# Mutations in a minibinder against ADP-ribose 1''-phosphate phosphatase

The target is ADP-ribose 1''-phosphate phosphatase.

Target sequence: MQPIVEETKEIPNPSLLEKISVWRGDLTKLQIDAIVNAANESLLGGGGVDGAIHRGAGPELLKECRGLNGCKPGDAKITKGYNLPAKHVVHTVGPRGEHPSVLESCYSRALELAKQNNLRTIAFPCISTGIFGYPNENAARIALGTTRKWLEKDDNSGKIDRVVFCVFLEVDCEIYDRLVYSYFPPN

Starting binder sequence: MDKAERIARKRLEEMGYLVLPPVILGTTPQHPYPRFVFNAYDPKTRRFTKILVIARGSDEIEMKEIN

Predicted structure:
Amino acid sequence: MQPIVEETKEIPNPSLLEKISVWRGDLTKLQIDAIVNAANESLLGGGGVDGAIHRGAGPELLKECRGLNGCKPGDAKITKGYNLPAKHVVHTVGPRGEHPSVLESCYSRALELAKQNNLRTIAFPCISTGIFGYPNENAARIALGTTRKWLEKDDNSGKIDRVVFCVFLEVDCEIYDRLVYSYFPPN
Amino acid sequence: MDKAERIARKRLEEMGYLVLPPVILGTTPQHPYPRFVFNAYDPKTRRFTKILVIARGSDEIEMKEIN
Repeated sequence: MQPIVEETKEIPNPSLLEKISVWRGDLTKLQIDAIVNAANESLLGGGGVDGAIHRGAGPELLKECRGLNGCKPGDAKITKGYNLPAKHVVHTVGPRGEHPSVLESCYSRALELAKQNNLRTIAFPCISTGIFGYPNENAARIALGTTRKWLEKDDNSGKIDRVVFCVFLEVDCEIYDRLVYSYFPPN
Repeated sequence: MDKAERIARKRLEEMGYLVLPPVILGTTPQHPYPRFVFNAYDPKTRRFTKILVIARGSDEIEMKEIN
């Protein structure tokens, strides 16, 4: 059990804060424009959230994924959501081990695909923190920081209404709860 | 739905919480009403509390704390 530690905060921006949700639960239950899949390079399914997404979407998702011919780490590809409440799935491949620029690319590429497809709401799982070996707090800082930087760039904040950080493990919930107001401080 | 969200947010803010915007859960036969989950931060305790809101009508909401 750690004491509460004050973090250096970003500059408050209420319009950005209104876009951010942190939620502990099943990503596959969200009614949202897009959910992000923490996929492997084949895009043909796996364990964890990848397995849950394929189970929820049904078999047509795999059929579409076969036609995508895989995906490199740091890149992302979009499919339909099929039987999921989400309209689309954005499949991204996180780094194995701690590679910050690759993880940043997962978030920025997924957000860019949402913008390009006129999807205004998107939810991320924790990418690379499980079996891929990215330290949980370092990954959360990349997720929150990259998202804030992306929203501040160009006309991006006008194109996205909501970014959800979906956490599953208690450790990730504690980390995101502690860090969210450091990256998106209230007035 | 939008009204139910605003009512729930206002109640939480009156209780002293800072709230992040909620997520929306898809309906199922077991959960036929719209459901939102707020992440509500208490500045005094520095803890988040998760609040499930079930919208049973435009002005009728049920709120309960979840973990």

All structures and outcomes described here are computed predictions, and none has been measured experimentally.

## 1. Mutant V37T

V37, in the binder's second strand, packs against target W23. With threonine in its place, the design is far less likely to bind, by the model, and the starting sequence remains the working design. The mutant has no reliable bound pose. Threonine keeps valine's shape but trades a methyl for a hydroxyl, so this contact with the tryptophan probably needs to be nonpolar.

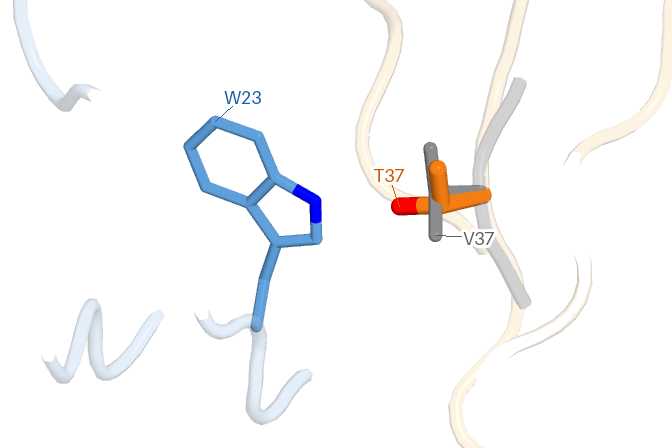
V37T is overlaid on the earlier design's pose beside target W23, with the old side chain gray, the new one orange and the target blue. Only one of the repeated predictions is pictured each time, with dashes for its possible hydrogen bonds; only those that persist from model to model count as bonds in the text.

## 2. Mutant F48H

F48, in the binder's third strand, lies against the target helix bearing D177, V180 and Y181. Histidine here is predicted to be beneficial, and the mutant becomes the working design. Of these partners H48 retains only D177, and binder Y41 also loses contact with target Y181. A polar ring may suit the neighboring carboxylate better than a phenyl ring does, although the reduced packing does not itself explain the gain.

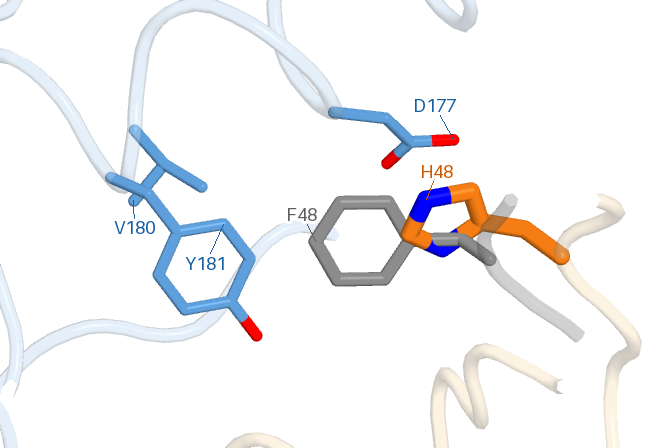
F48H is shown with target D177, V180 and Y181.

## 3. Mutant L25I

L25, in the binder's first strand, also rests on target W23. The isoleucine mutant ranks lower and is not kept. I25 still touches W23, so the contacts reveal no clear cause. Branching closer to the backbone may give a poorer fit against the indole ring.

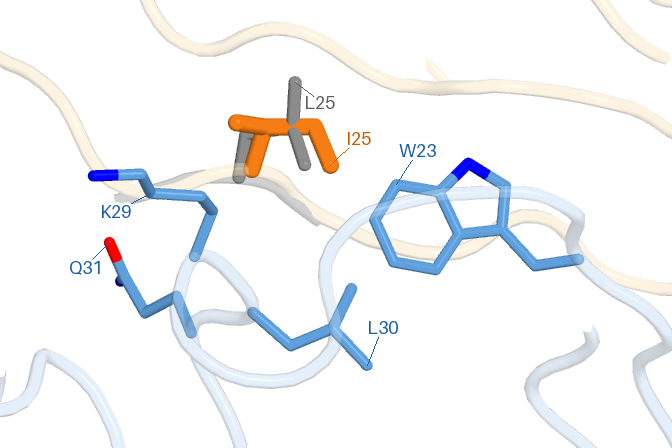
L25I is shown with target W23, K29, L30 and Q31.

## 4. Mutant L25R/K50R

Arginine replaces both binder L25, which packs on target W23, and binder K50, a third-strand residue hydrogen-bonded to the backbone of target R24. The mutant is expected to be a much weaker binder, and neither mutation is retained. No dependable complex is predicted. A charge in place of a hydrophobic contact is a plausible cause, but the effect of K50R cannot be separated from it.

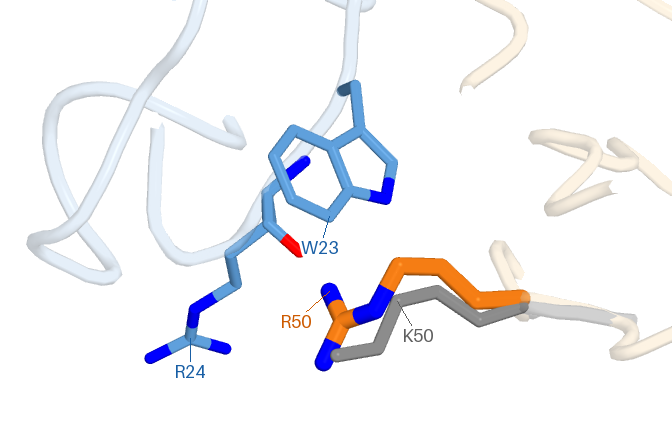
K50R is overlaid on the earlier design's pose near target W23 and R24.

## 5. Mutant G26A

G26, in the loop after the binder's first strand, forms a main-chain hydrogen bond with the backbone of target K29. The alanine mutant ranks higher and takes over as the working design. A26 preserves the bond and adds packing against target P85. The methyl group probably fills a small space beside that proline, and it may also steady the binder's loop.

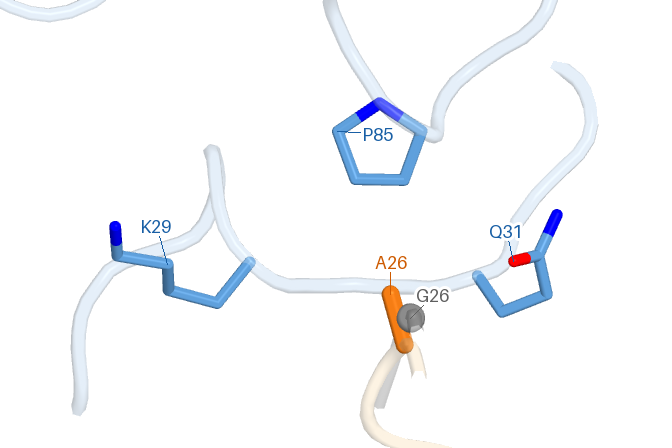
G26A is shown with target K29, Q31 and P85.

## 6. Mutant L25F

Phenylalanine replaces binder L25 at its contact with target W23. This is predicted to be strongly deleterious, so leucine stays. F25 reaches target K29 and L30 as well as W23, but binder I24 no longer packs on target Q31, and binder A26 loses its backbone bond to K29. The larger ring appears to gain its contacts by displacing the neighboring residues.

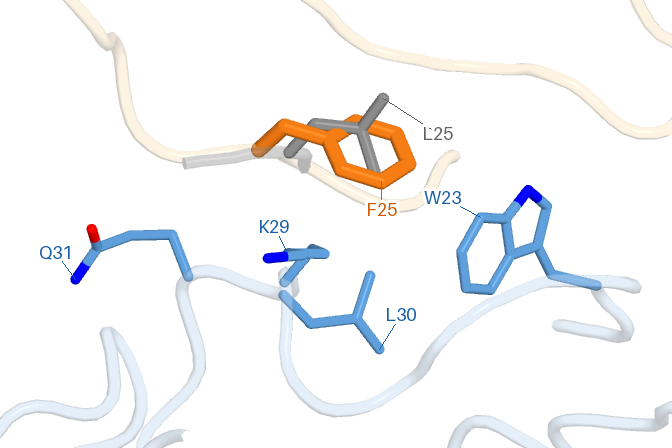
L25F is shown with target W23, K29, L30 and Q31.

## 7. Mutant N39M

N39, in the binder's second strand, hydrogen-bonds to target D177 and to the backbone of target V22. Methionine is predicted to be neutral, and the working design is unchanged. M39 gives up the hydrogen bonds and packs on target W23 and R24. Meanwhile, binder R47 forms a salt bridge with target E170 and touches D177, but also approaches the like-charged target R24. These gains and losses may roughly cancel.

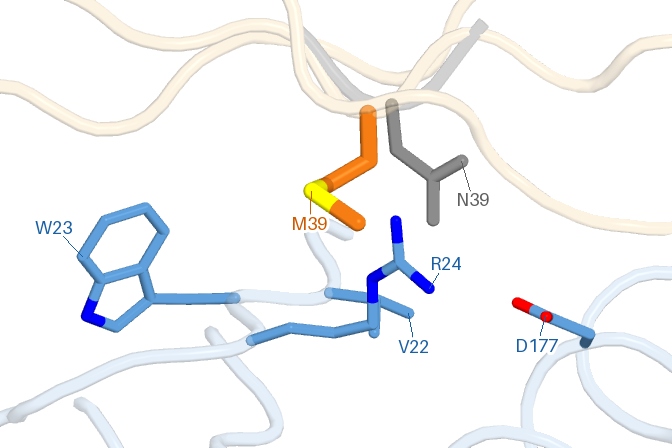
N39M is shown with target V22, W23, R24 and D177.

## 8. Mutant L25G

This mutation removes the side chain with which binder L25 packs on target W23. The mutant ranks far lower and is discarded. The model cannot place it on the target with confidence. Glycine leaves the tryptophan less covered and may loosen the strand; together with the isoleucine and phenylalanine results, this suggests a need for leucine's particular size and shape.

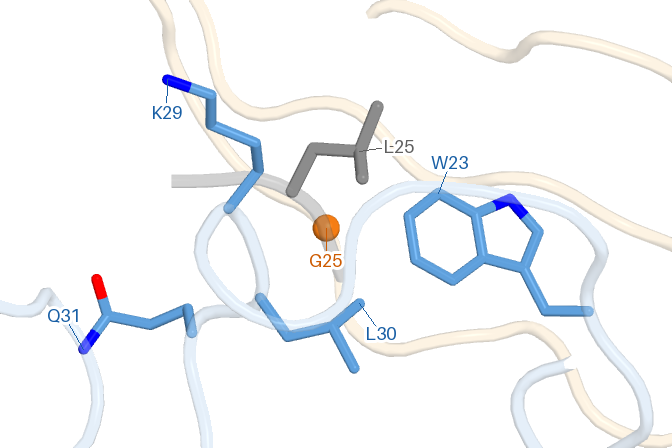
L25G is overlaid on the earlier design's pose near target W23, K29, L30 and Q31.

## 9. Mutant A26I/P43Y

Binder A26 bonds to the backbone of target K29 and packs on target P85, whereas the binder's loop residue P43 has no persistent target contact. With isoleucine and tyrosine at these positions, the design is expected to be a much weaker binder and is set aside.

I26 still touches P85 but loses the K29 bond, and Y43 finds no steady partner. Binder I24 also stops packing on target Q31, and binder N39 loses its bond to the backbone of target V22. Isoleucine may be too bulky here, though losing the proline could also disturb the binder's fold.

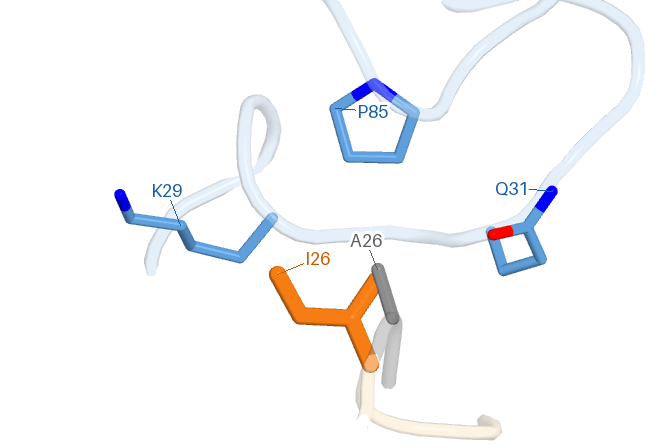
A26I is shown with target K29, Q31 and P85.

## 10. Mutant P21T/L25W

Binder P21, in the loop before the first strand, packs on target E18 and R162 and makes a backbone hydrogen bond to target S21. It changes to threonine, while binder L25, against target W23, changes to tryptophan. By the model, the mutant is far less likely to bind, and the working design stands. No convincing pose emerges. Crowding by tryptophan would fit the L25F result, but the contribution of P21T is unknown.

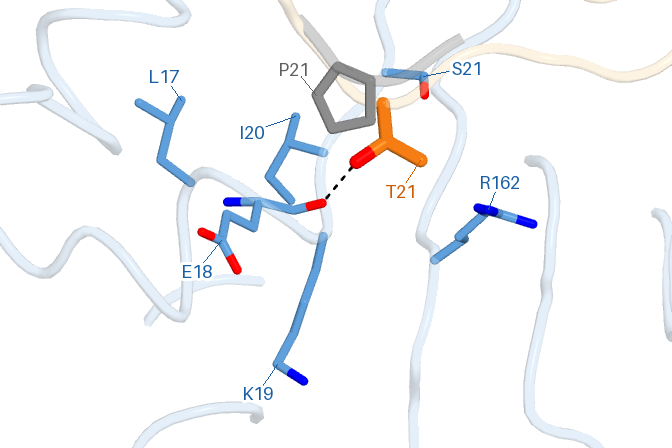
P21T is shown with target residues L17 through S21 and R162.

## 11. Mutant A8G/P21A

Glycine replaces A8, a residue of the binder's helix with no lasting target contact, and alanine replaces binder P21, which touches target E18, S21 and R162. The pair is predicted to be beneficial, and both mutations enter the working design.

A21 keeps the S21 bond and R162 packing, leaves E18, and gains a backbone-to-backbone hydrogen bond with target I20. G8 remains without a steady partner. In the helix, binder E5 gains a salt bridge to target R162, while binder R9 loses its bridge to target E18. Unlike proline, alanine has an amide hydrogen to donate, which could explain the new backbone bond, but neither mutation is tested alone.

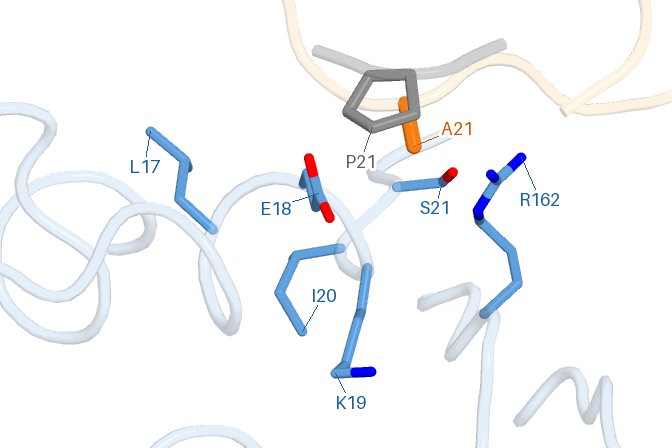
P21A is shown with target residues L17 through S21 and R162.

## 12. Mutant I24P/A26V

I24, in the binder's first strand, packs on target Q31 and hydrogen-bonds with it backbone to backbone; binder A26 engages target K29 and P85. Substituting proline and valine, respectively, ranks far lower, and neither is carried forward.

P24 has no stable target contact, and V26 only grazes K29 and Q31. Binder V23 also loses its packing on target L30, and binder K50 its bond to the backbone of target R24. Proline's missing amide hydrogen and valine's branched bulk could each disrupt the backbone pairing.

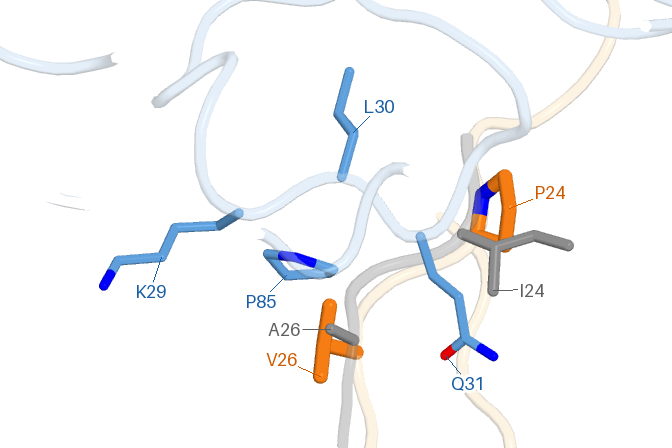
I24P and A26V are shown with target K29, L30, Q31 and P85.

## 13. Mutant L20E

The binder's loop residue L20 sits against target V22, V180 and Y181. Glutamate here is predicted to be highly deleterious and is rejected. The mutant lacks a well-defined binding mode, probably because burying a carboxylate on this hydrophobic patch is costly.

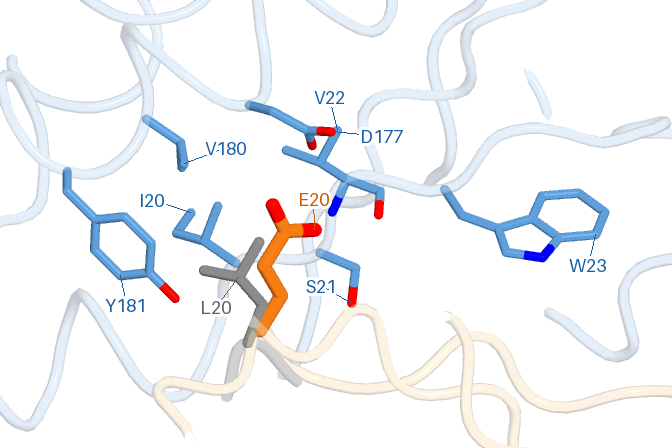
L20E is overlaid on the earlier design's pose near target V22, V180, Y181 and their neighbors.

## 14. Mutant A26G

Binder A26, which bonds to the backbone of target K29 and packs on target P85, reverts to glycine. The mutant is expected to be a weaker binder, so alanine is retained. G26 keeps the backbone bond but loses P85. This mirrors mutant 5 and supports the inference that the methyl group is useful.

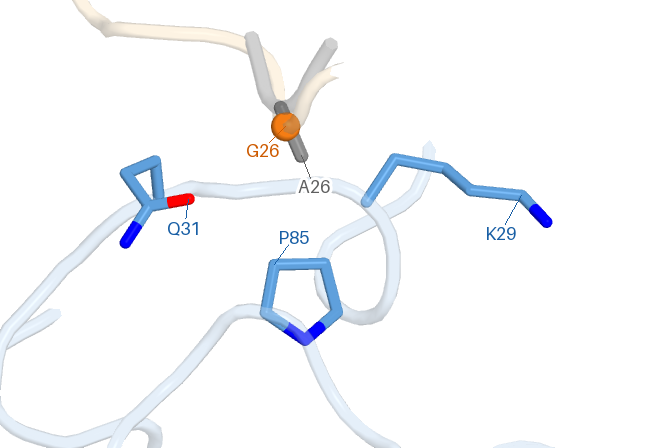
A26G is shown with target K29, Q31 and P85.

## 15. Mutant N39R/K50Q

Binder N39 hydrogen-bonds to target D177 and the backbone of target V22, while binder K50 packs on target R24 and bonds to its backbone. With arginine at 39 and glutamine at 50, the design is more likely to bind, by the model, and it becomes the working design.

R39 packs on V22 and forms a salt bridge with D177, and Q50 preserves the lysine's contacts. The pair places a positive charge beside an aspartate and removes one from beside an arginine. Either or both could account for the improvement.

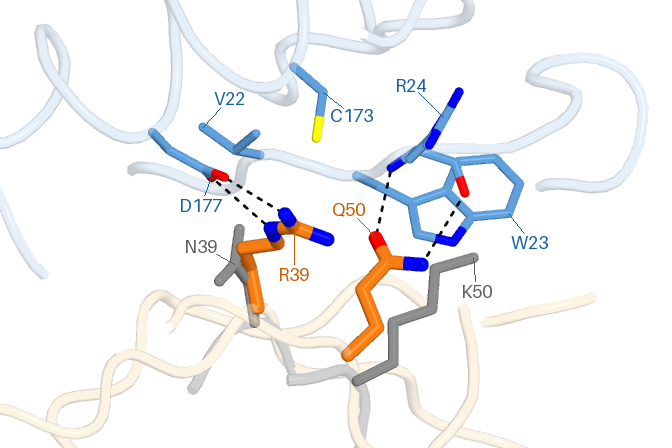
N39R and K50Q are shown with target V22, W23, R24, C173 and D177.

## 16. Mutant I24F

Binder I24 meets target Q31 through both packing and a backbone hydrogen bond. The phenylalanine mutant ranks about the same and is not adopted. F24 keeps the bond without the packing, which suggests that the main chain matters more than the side chain here.

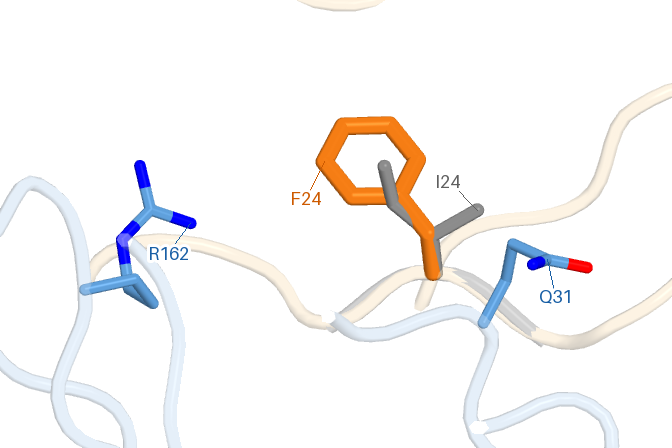
I24F is shown with target Q31 and R162.

## 17. Mutant R9K/I24Q

Lysine replaces binder R9, a helix residue that now has no steady target contact, and glutamine replaces binder I24 opposite target Q31. The combination is predicted to be neutral, leaving the working design as it is. K9 likewise has no regular partner, while Q24 maintains the backbone bond and packing with Q31. Position 24 seems to accept a polar side chain if the backbone pairing survives.

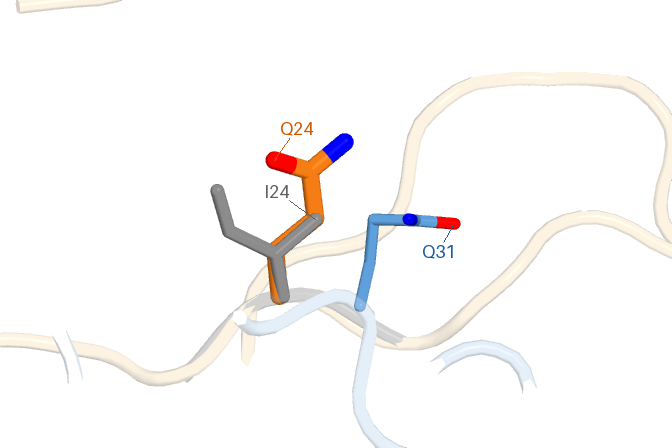
I24Q is shown with target Q31.

## 18. Mutant R9K/K64E

R9 in the binder's helix becomes lysine, and K64 in its fourth strand becomes glutamate; neither original residue consistently touches the target. The ranking is essentially unchanged, and the mutations are not kept. The new residues also make no lasting target contact, which probably explains why even a charge reversal has so little effect.

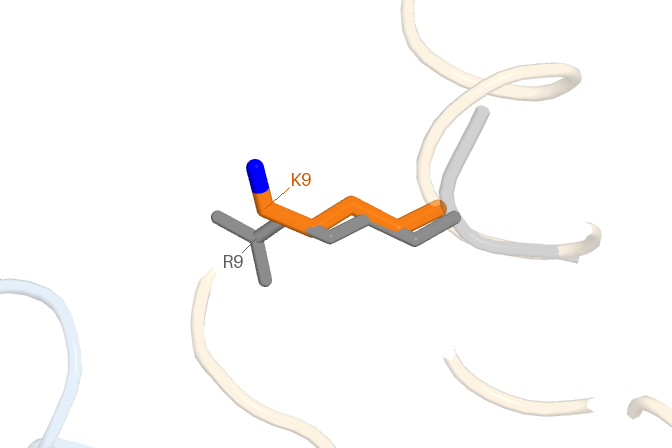
R9K is shown with no target residue close enough to be drawn.

## The final design

The best design is mutant 15, which carries A8G, P21A, G26A, N39R, F48H and K50Q. It ranks far higher than the starting binder, and its interface is predicted with confidence.

Final binder sequence: MDKAERIGRKRLEEMGYLVLAPVILATTPQHPYPRFVFRAYDPKTRRHTQILVIARGSDEIEMKEIN

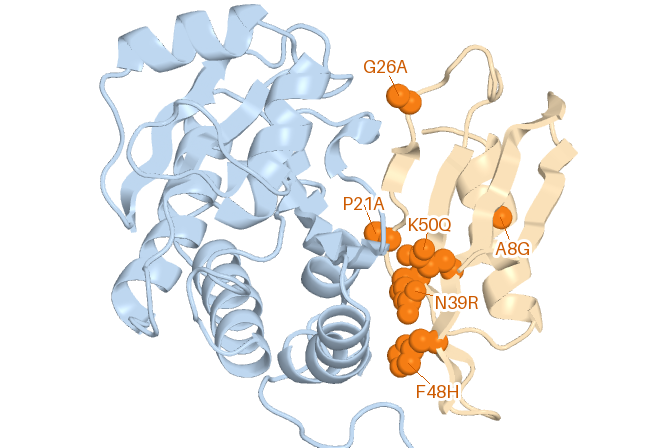
The final complex is shown with the target pale blue, the binder pale orange and the side chains that differ from the start as orange spheres.

## What the predictions favor against this target

The predictions favor hydrophobic cover for two target surfaces. Binder V23, L25 and V37 pack on target W23, with V23 also reaching target L30 and V164. Binder L20 covers target V22, V180 and Y181, and binder L18 adds to the packing on Y181. Leucine is preferred at 25 over every alternative tried, whether smaller, differently branched or aromatic. A hydroxyl at 37 and a negative charge at 20 are both strongly disfavored.

Backbone hydrogen bonds hold the same stretch in place, linking binder A21 to target I20 and S21, binder P22 to target R162, binder I24 to target Q31, and binder A26 to target K29. Alanine is favored at 21, although only tested together with A8G. Position 24 tolerates isoleucine, phenylalanine or glutamine, and position 26 does best with alanine against target P85. Proline at 24 and branched residues at 26 are best avoided, though the evidence comes from double mutants.

Near the charged target residues, the predictions favor polar partners: histidine at binder position 48 beside target D177 and, as a pair, arginine at 39 bridging to D177 and neutral glutamine at 50 beside target R24.